The site on this Aquisalinus thioesterase domain-containing protein poses a mixed chemical problem. Small hydrophobic side chains lie among acidic and polar ones across helix, strand and loop, so an antibody Fv has to cover nonpolar surface while accommodating groups that are comfortable in water.

Target: MANSVPDLTPDALERIEKDIAGSGMSRWLNISATAENDGLSYRLGFAEGHIGNPVIRALHGGVISSFLESCARLELIARLSPGVHLRTTSVHTSYFRSSKAQDMLARISLQRVGRRFAFVEATGWQGEEDNVVARSAIGIRVIRSGEE

Starting Fv: VH: QVQLQQSDAELVKPGASVKISCKASGYTFTSYNMHWAKQKPEQGLEWIGYIKPRTGTTKYNEKFKGKATLTADKSSSTAYMQLNSLTSEDSAVYFCKRPLFPHWGQGTTLTVSS VL: DIQMTQSPASLSVSVGETVTITCRASENIGRKLAWYQQKQGKSPQLLVYAATNLLDGVPSRFSGSGSGTQYSLKINSLQSEDFGSYYCQHSSRDPLTFGGGTRLEIK

Folding the sequences together gives this model.
Amino acid sequence: MANSVPDLTPDALERIEKDIAGSGMSRWLNISATAENDGLSYRLGFAEGHIGNPVIRALHGGVISSFLESCARLELIARLSPGVHLRTTSVHTSYFRSSKAQDMLARISLQRVGRRFAFVEATGWQGEEDNVVARSAIGIRVIRSGEE
Amino acid sequence: QVQLQQSDAELVKPGASVKISCKASGYTFTSYNMHWAKQKPEQGLEWIGYIKPRTGTTKYNEKFKGKATLTADKSSSTAYMQLNSLTSEDSAVYFCKRPLFPHWGQGTTLTVSS
Amino acid sequence: DIQMTQSPASLSVSVGETVTITCRASENIGRKLAWYQQKQGKSPQLLVYAATNLLDGVPSRFSGSGSGTQYSLKINSLQSEDFGSYYCQHSSRDPLTFGGGTRLEIK
Repeated sequence: MANSVPDLTPDALERIEKDIAGSGMSRWLNISATAENDGLSYRLGFAEGHIGNPVIRALHGGVISSFLESCARLELIARLSPGVHLRTTSVHTSYFRSSKAQDMLARISLQRVGRRFAFVEATGWQGEEDNVVARSAIGIRVIRSGEE
Repeated sequence: QVQLQQSDAELVKPGASVKISCKASGYTFTSYNMHWAKQKPEQGLEWIGYIKPRTGTTKYNEKFKGKATLTADKSSSTAYMQLNSLTSEDSAVYFCKRPLFPHWGQGTTLTVSS
Repeated sequence: DIQMTQSPASLSVSVGETVTITCRASENIGRKLAWYQQKQGKSPQLLVYAATNLLDGVPSRFSGSGSGTQYSLKINSLQSEDFGSYYCQHSSRDPLTFGGGTRLEIK
């Protein structure tokens, strides 16, 4: 089975920015995306409301997991045809170290993109990219345009 | 439409410095890194490095460390490349380039002549 | 550094002929490859991204192919406006090296 991963489209960032603007969660997470030399990176813009553990000032685990899930959805939006609908069916997040009260960055690896289902890995880090804080395995149902 | 407008050609003496500008329009400046490349007639294209306009973070091809300094001004949507201690080997056309789905500036010709 | 070996370095052809330009990468670049056309005195212009995707507005006589380490740009039924230089560039990892270029000239 040769399921190639769809390539980014030339309007990827425009579509991502539009989706963020239409989502209260994405705005609350202060998500932005940047075009890198080999794809996209995503940023969670830190805000005090993101703190889950006030003693050590670590980001809430749910904030991290929501950020990674949002990035997975945005990556698919950047690659799939306009008019598809995405429904998250599973999220499994592994936490490798305590986060800090600062921005988080993420990259997305599309493991499989089928006609009706995508399996996505999201990796979140702070500081250097190999300083991984969390990784999520995310299942997403793809509901295509023309849902006749 | 995406446009990258570079500053005019420069004629300079050896040992001088020059600052080339690249003004971006038609897209969100901070959403894309800005890359720079050098082209000499007989040697093709060389990647110099990039800057992330959102943070000012830079990455350089090792060959250009110390030669080139990249900066960006978010308020004017303009990226800059300063080239120092110029020699005849620096005579070339320099391009700025937005990555991923690249758009190129028109190029800035630098001539270093005594 | 990833080396990009582009061939041929130059080619003299007539309008109407079919041309194939190749780029070989020194390691797998995962289709992270672009093709540019450069007219004399102008900046490079993107033709193909991700090895095979033709940019909107580029004539359908252009096509890109390849995977792994081997990539090609094909121009069917060459037109007078197609003469110029062609470059490949990978975006797999830093430094983002270019192929040496192919100068396409009128016979």

Nothing here is measured: both the structures and the effects on binding come from computation. Numbering is sequential along each chain, and residues not labelled VH or VL belong to the target.

At the start, VH Y32, VH L100 and VH F101 together cover L8, T9, P10, L13 and A35. Around them, VH K52 forms a salt bridge with E36, VL R31 with D7, and VL K32 with D38.

## Round 1: Both CDR3s and CDR-L1

VH L100P with VL K32N/D94K is predicted to be very harmful. The original residues respectively cover L8 and A35, pair with D38, and hydrogen-bond to N37. The variant cannot be placed reliably, but losing a hydrophobic contact and a salt bridge together is a plausible cause.

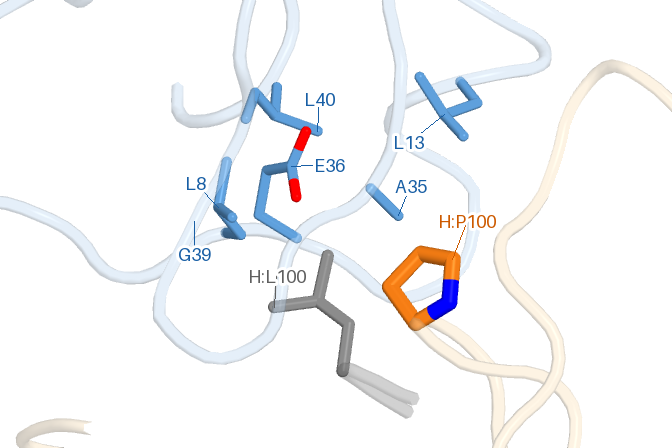
VH L100P is laid onto the incumbent's pose near L8, A35 and L40, with the old side chain gray, the new one orange and target residues blue. Each close-up shows one of several predicted models, with close polar atoms joined by dashes; the text follows the consensus of the predictions, so the two can differ.

## Round 2: CDR-H1 and CDR-H3

VH N33L/P99Y is expected to make little difference, so the incumbent stays. The leucine trades hydrogen bonds with A35 and E36 for packing against E36 and N37, and the tyrosine also meets N37. This added packing may offset the lost bonds, which include others to E17 and the N37 backbone.

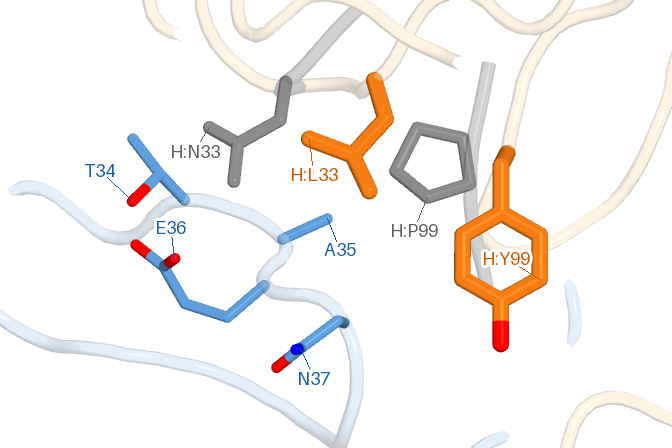
VH N33L/P99Y appears beside A35, E36 and N37.

## Round 3: The hydrophobic cluster

VH Y32Q/L100I/F101L is expected to hurt badly. It removes two aromatic rings and reshapes the leucine over L8, P10, L13 and A35. No dependable pose emerges, so poorer coverage of that patch is only an inference.

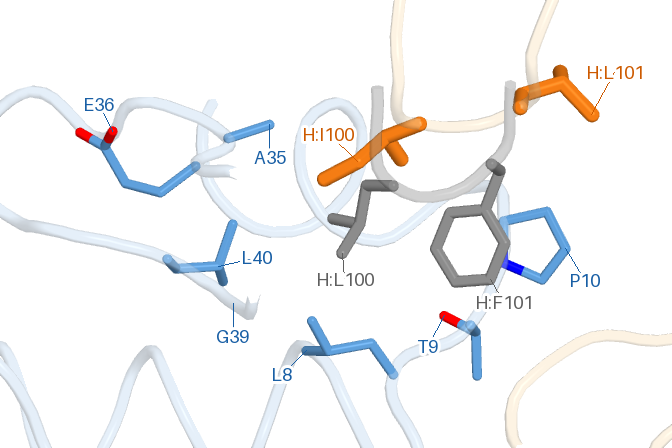
VH L100I/F101L is overlaid on the incumbent's pose near L8, P10 and A35.

## Round 4: Histidine in CDR-L3

On its own, VL L96H is predicted to be harmful. Histidine still rests against N37, but VL S91 loses its hydrogen bond to that residue's backbone. The same bond disappears in round 2 without net cost, so the polar ring may simply fit less well than leucine.

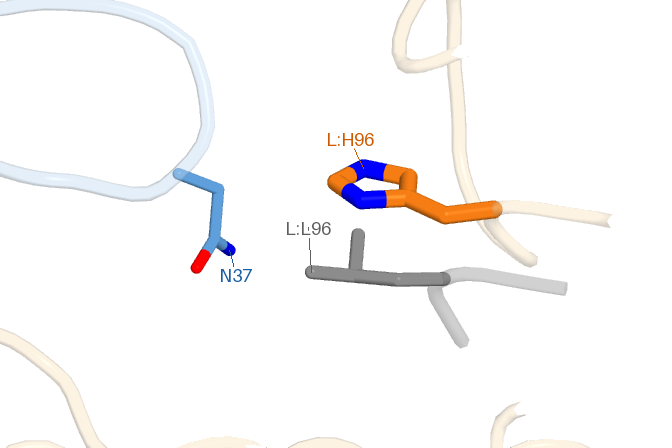
VL L96H is shown with N37.

## Round 5: Leucine in CDR-H2

VH R54L is predicted to be harmless, without displacing the incumbent. Arginine's hydrogen bond to T34 gives way to a glancing contact with R43, and hydrogen bonds to E36 and the N37 backbone also go. The arginine appears dispensable.

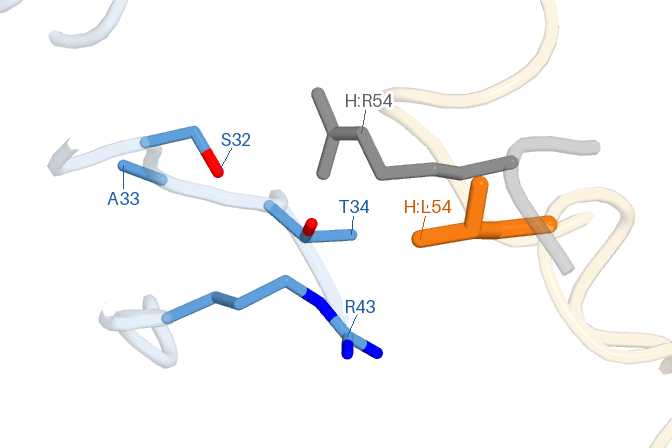
VH R54L appears with T34 and R43.

## Round 6: A lysine and two valines

Combining VH Y32K/L100V with VL L96V is expected to hurt severely. A charge replaces the ring against L13 and A35, while the leucines at L8 and N37 are shortened. Looser packing is a reasonable guess, although there is no trustworthy pose to inspect.

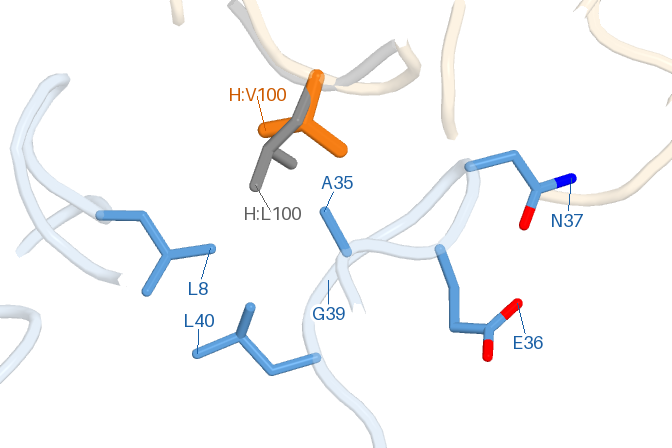
VH L100V is superimposed on the incumbent's pose near L8 and A35.

## Round 7: Two tyrosines

VH Y32F with VL Y49S is predicted to be very harmful. The first mutation removes only a hydroxyl from the ring at L13 and A35; the second removes a framework ring from P10. The variant's placement is uncertain, and either could be responsible.

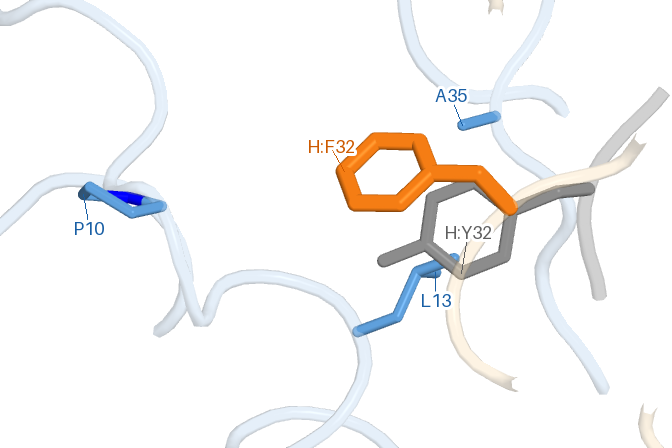
VH Y32F is drawn with P10, L13 and A35.

## Round 8: Across the VH loops

VH Y32M/R54N/P99R is expected to hurt. Methionine keeps the contact with L13 but loses A35, asparagine lets go of T34, and arginine only brushes N37 and D38. A new salt bridge from VH R98 to E14 and extra VL packing at T9 and P10 apparently cannot make up for this, with hydrogen bonds to E17, E36 and N37 also gone.

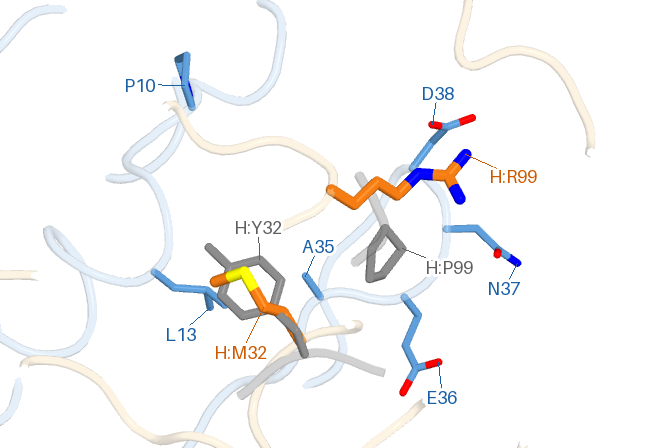
VH Y32M/P99R appears with L13, A35, N37 and D38.

## Round 9: Threonine in CDR-L3

VL D94T is expected neither to help nor to hurt, and is not kept. Threonine only grazes N37, where aspartate makes a hydrogen bond, and VH R54 now lies near the like-charged R43. That hydrogen bond seems to contribute little.

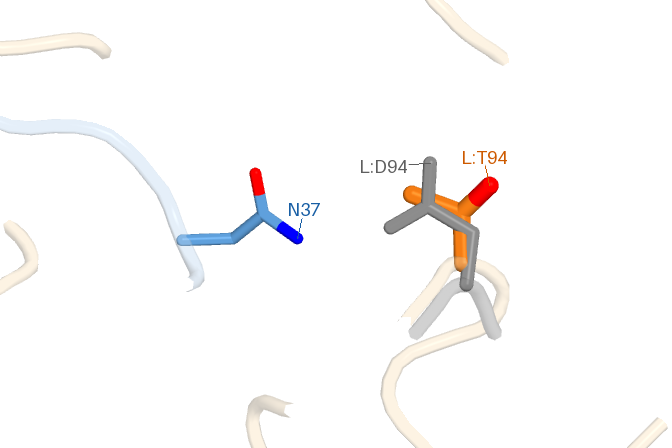
VL D94T is shown beside N37.

## Round 10: Larger VH side chains

The pair VH S31N/L100F is predicted to be harmless, leaving the incumbent in place. Asparagine preserves the bonds to E17 and A35 and reaches L13, while phenylalanine extends from L8 and A35 to A12 and L40. The VL R31 salt bridge to D7 is lost, perhaps cancelling these gains.

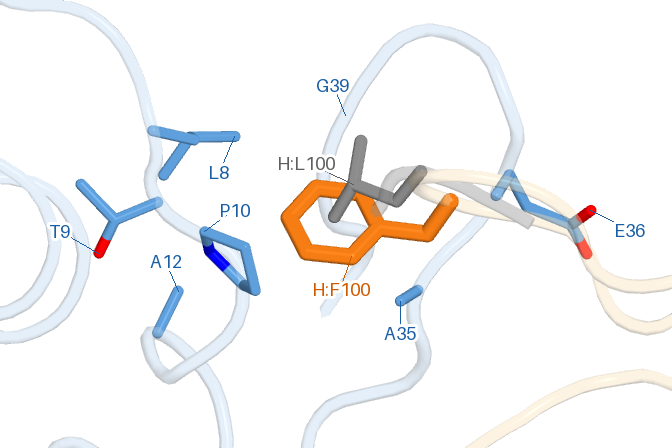
VH L100F is drawn with L8, A12 and A35.

## Round 11: Three ring substitutions

VH Y32P with VL Y49F/L96F is expected to hurt greatly. The original residues cover L13 and A35, P10, and N37, respectively, and no reliable pose shows what replaces those contacts. Proline might distort CDR-H1, where both its neighbours make backbone hydrogen bonds to A35.

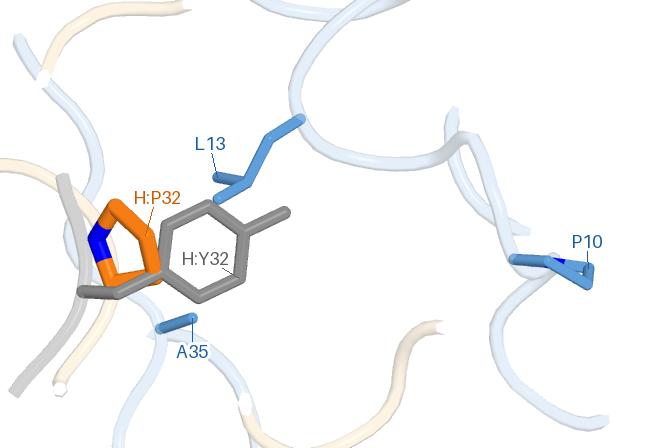
VH Y32P appears near P10, L13 and A35.

## Round 12: CDR-H2 and CDR-H3

VH R54L/T55E/P99A is predicted to be helpful and becomes the incumbent. Glutamate turns a position without steady contact into a salt bridge with R43. Leucine gives up T34, alanine skims A35 and E36 as proline does, and VL S91 loses its bond to N37. Since VH R54L alone is neutral, the new charge pair is an attractive explanation, but its effect cannot be separated from removing the proline.

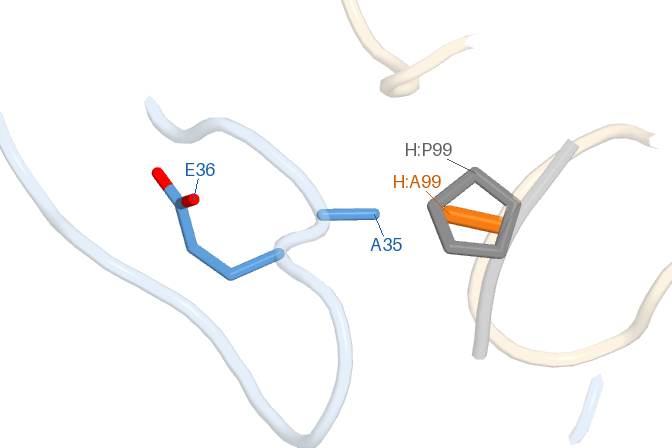
VH P99A is shown with A35 and E36.

## Round 13: CDR-H3 and CDR-L2

Adding VH L100I and VL N53D is predicted to be very harmful. Aspartate puts a negative charge where asparagine hydrogen-bonds to the acidic D7, and isoleucine moves a branch closer to the backbone at the L8 and A35 contact. Repulsion and poor fit are both plausible, but the pose is too uncertain to decide.

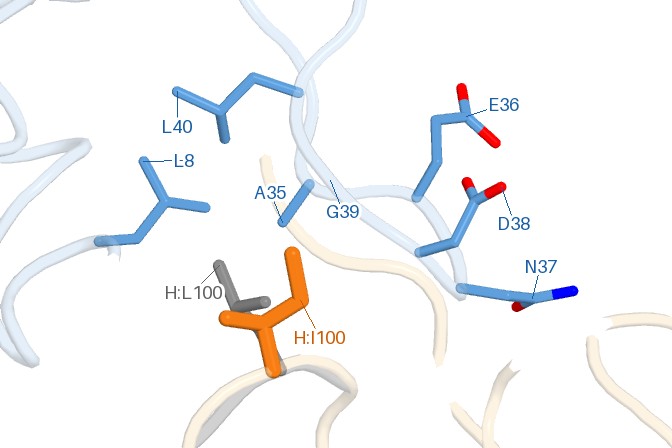
VH L100I appears with L8, A35 and N37.

## Round 14: CDR-H1 and CDR-L3

VH N33D with VL S92T is expected to help, and both mutations are carried forward. Aspartate retains the backbone bond to A35 and the packing against E36, but brings like charges together there. Neither side chain at VL 92 steadily touches the target. The contacts do not explain this gain.

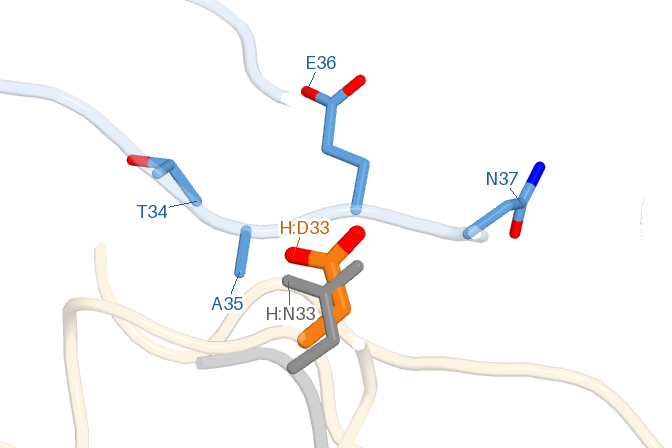
VH N33D is drawn beside A35 and E36.

## Round 15: Three loops

VH A99S with VL R31D/L55V is predicted to be harmful. Serine gains a hydrogen bond to the A35 backbone, but the charge reversal removes the salt bridge to D7. Valine loses leucine's faint touch on P10, and VL Y49 also leaves that proline. These losses probably outweigh the new bond.

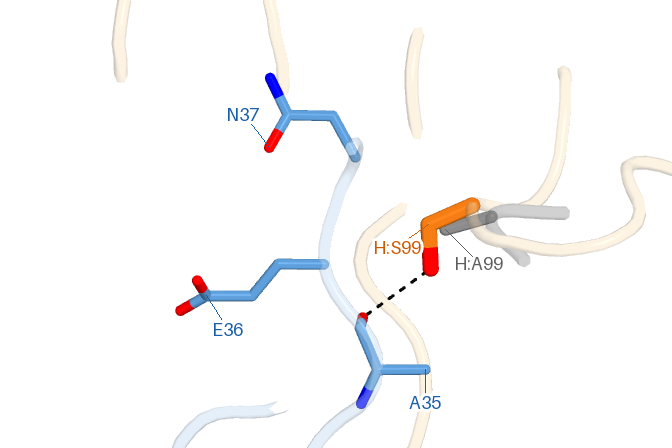
VH A99S appears with A35, E36 and N37.

## Round 16: Tryptophan in CDR-H3

VH F101W is expected to help, and it joins the incumbent. The larger ring keeps L8, T9 and P10 and also reaches D38. Nearby, VH A99 settles against A35 and N37, while VH L100 shifts from L8 to P10. This mutation alone accounts for the gain, probably through a closer fit of the whole loop.

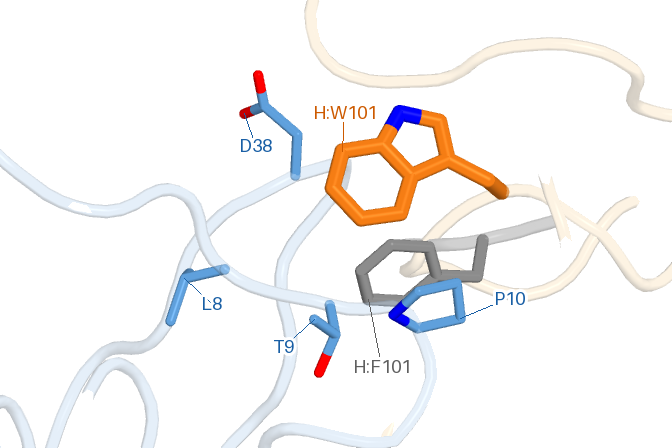
VH F101W is shown with L8, T9, P10 and D38.

## Round 17: VH loops and VL framework

VH S31H/K97D with VL Y49F is predicted to be strongly harmful. Histidine adds packing at L13 and E17, but aspartate loses lysine's slight contact with N37, and phenylalanine loses tyrosine's hold on T9 and P10. CDR-H3 also gives up packing at A35 and P10 and a backbone bond to N37, suggesting that the central loop is less well seated.

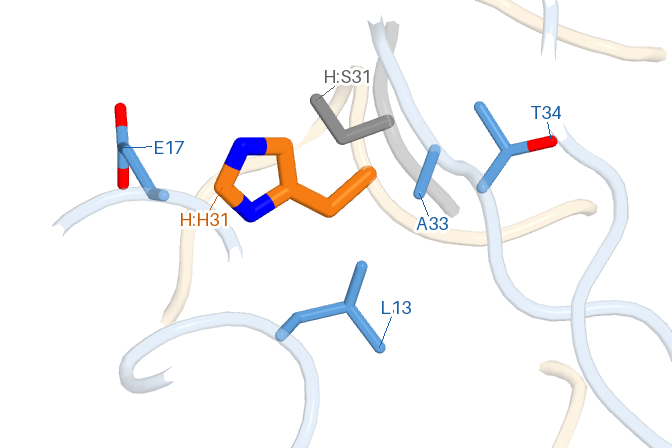
VH S31H appears beside L13 and E17.

## What the target wants

The best design is the round 16 incumbent, carrying VH N33D/R54L/T55E/P99A/F101W and VL S92T. It is predicted to be far better than the start, and its interface is modelled with confidence.

Final Fv: VH: QVQLQQSDAELVKPGASVKISCKASGYTFTSYDMHWAKQKPEQGLEWIGYIKPLEGTTKYNEKFKGKATLTADKSSSTAYMQLNSLTSEDSAVYFCKRALWPHWGQGTTLTVSS VL: DIQMTQSPASLSVSVGETVTITCRASENIGRKLAWYQQKQGKSPQLLVYAATNLLDGVPSRFSGSGSGTQYSLKINSLQSEDFGSYYCQHSTRDPLTFGGGTRLEIK

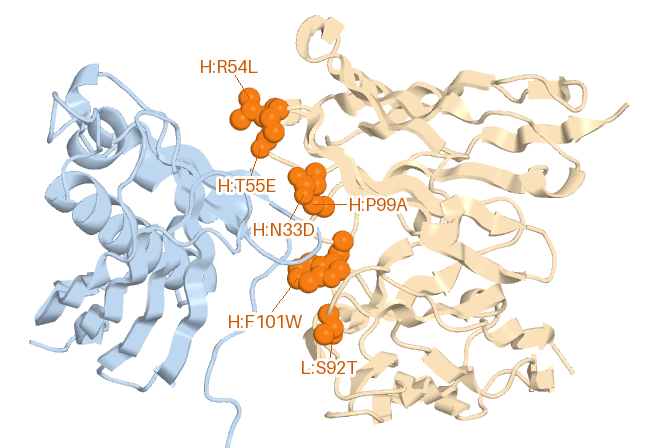
The final complex shows the target in pale blue, the binder in pale orange and the mutated side chains as orange spheres.

The predictions favor a hydrophobic centre: tryptophan at VH 101 over L8 to P10, leucine at VH 100, and tyrosines at VH 32 against L13 and A35 and at VL 49 against T9 and P10. Alanine at VH 99 and leucine at VL 96 flank N37, while backbone hydrogen bonds hold A35 and N37.

Around that centre they mostly favor complementary charges: VL R31 for D7, VL K32 for D38, VH K52 for E36 and VH E55 for R43. VH D33 beside E36 is the unexplained exception.

They argue against histidine at VL 96 and, less directly, against acids facing D7, replacing either tyrosine, or putting proline or a beta-branched residue at VH 100. Those latter warnings rest on combined mutations, so the individual costs remain uncertain.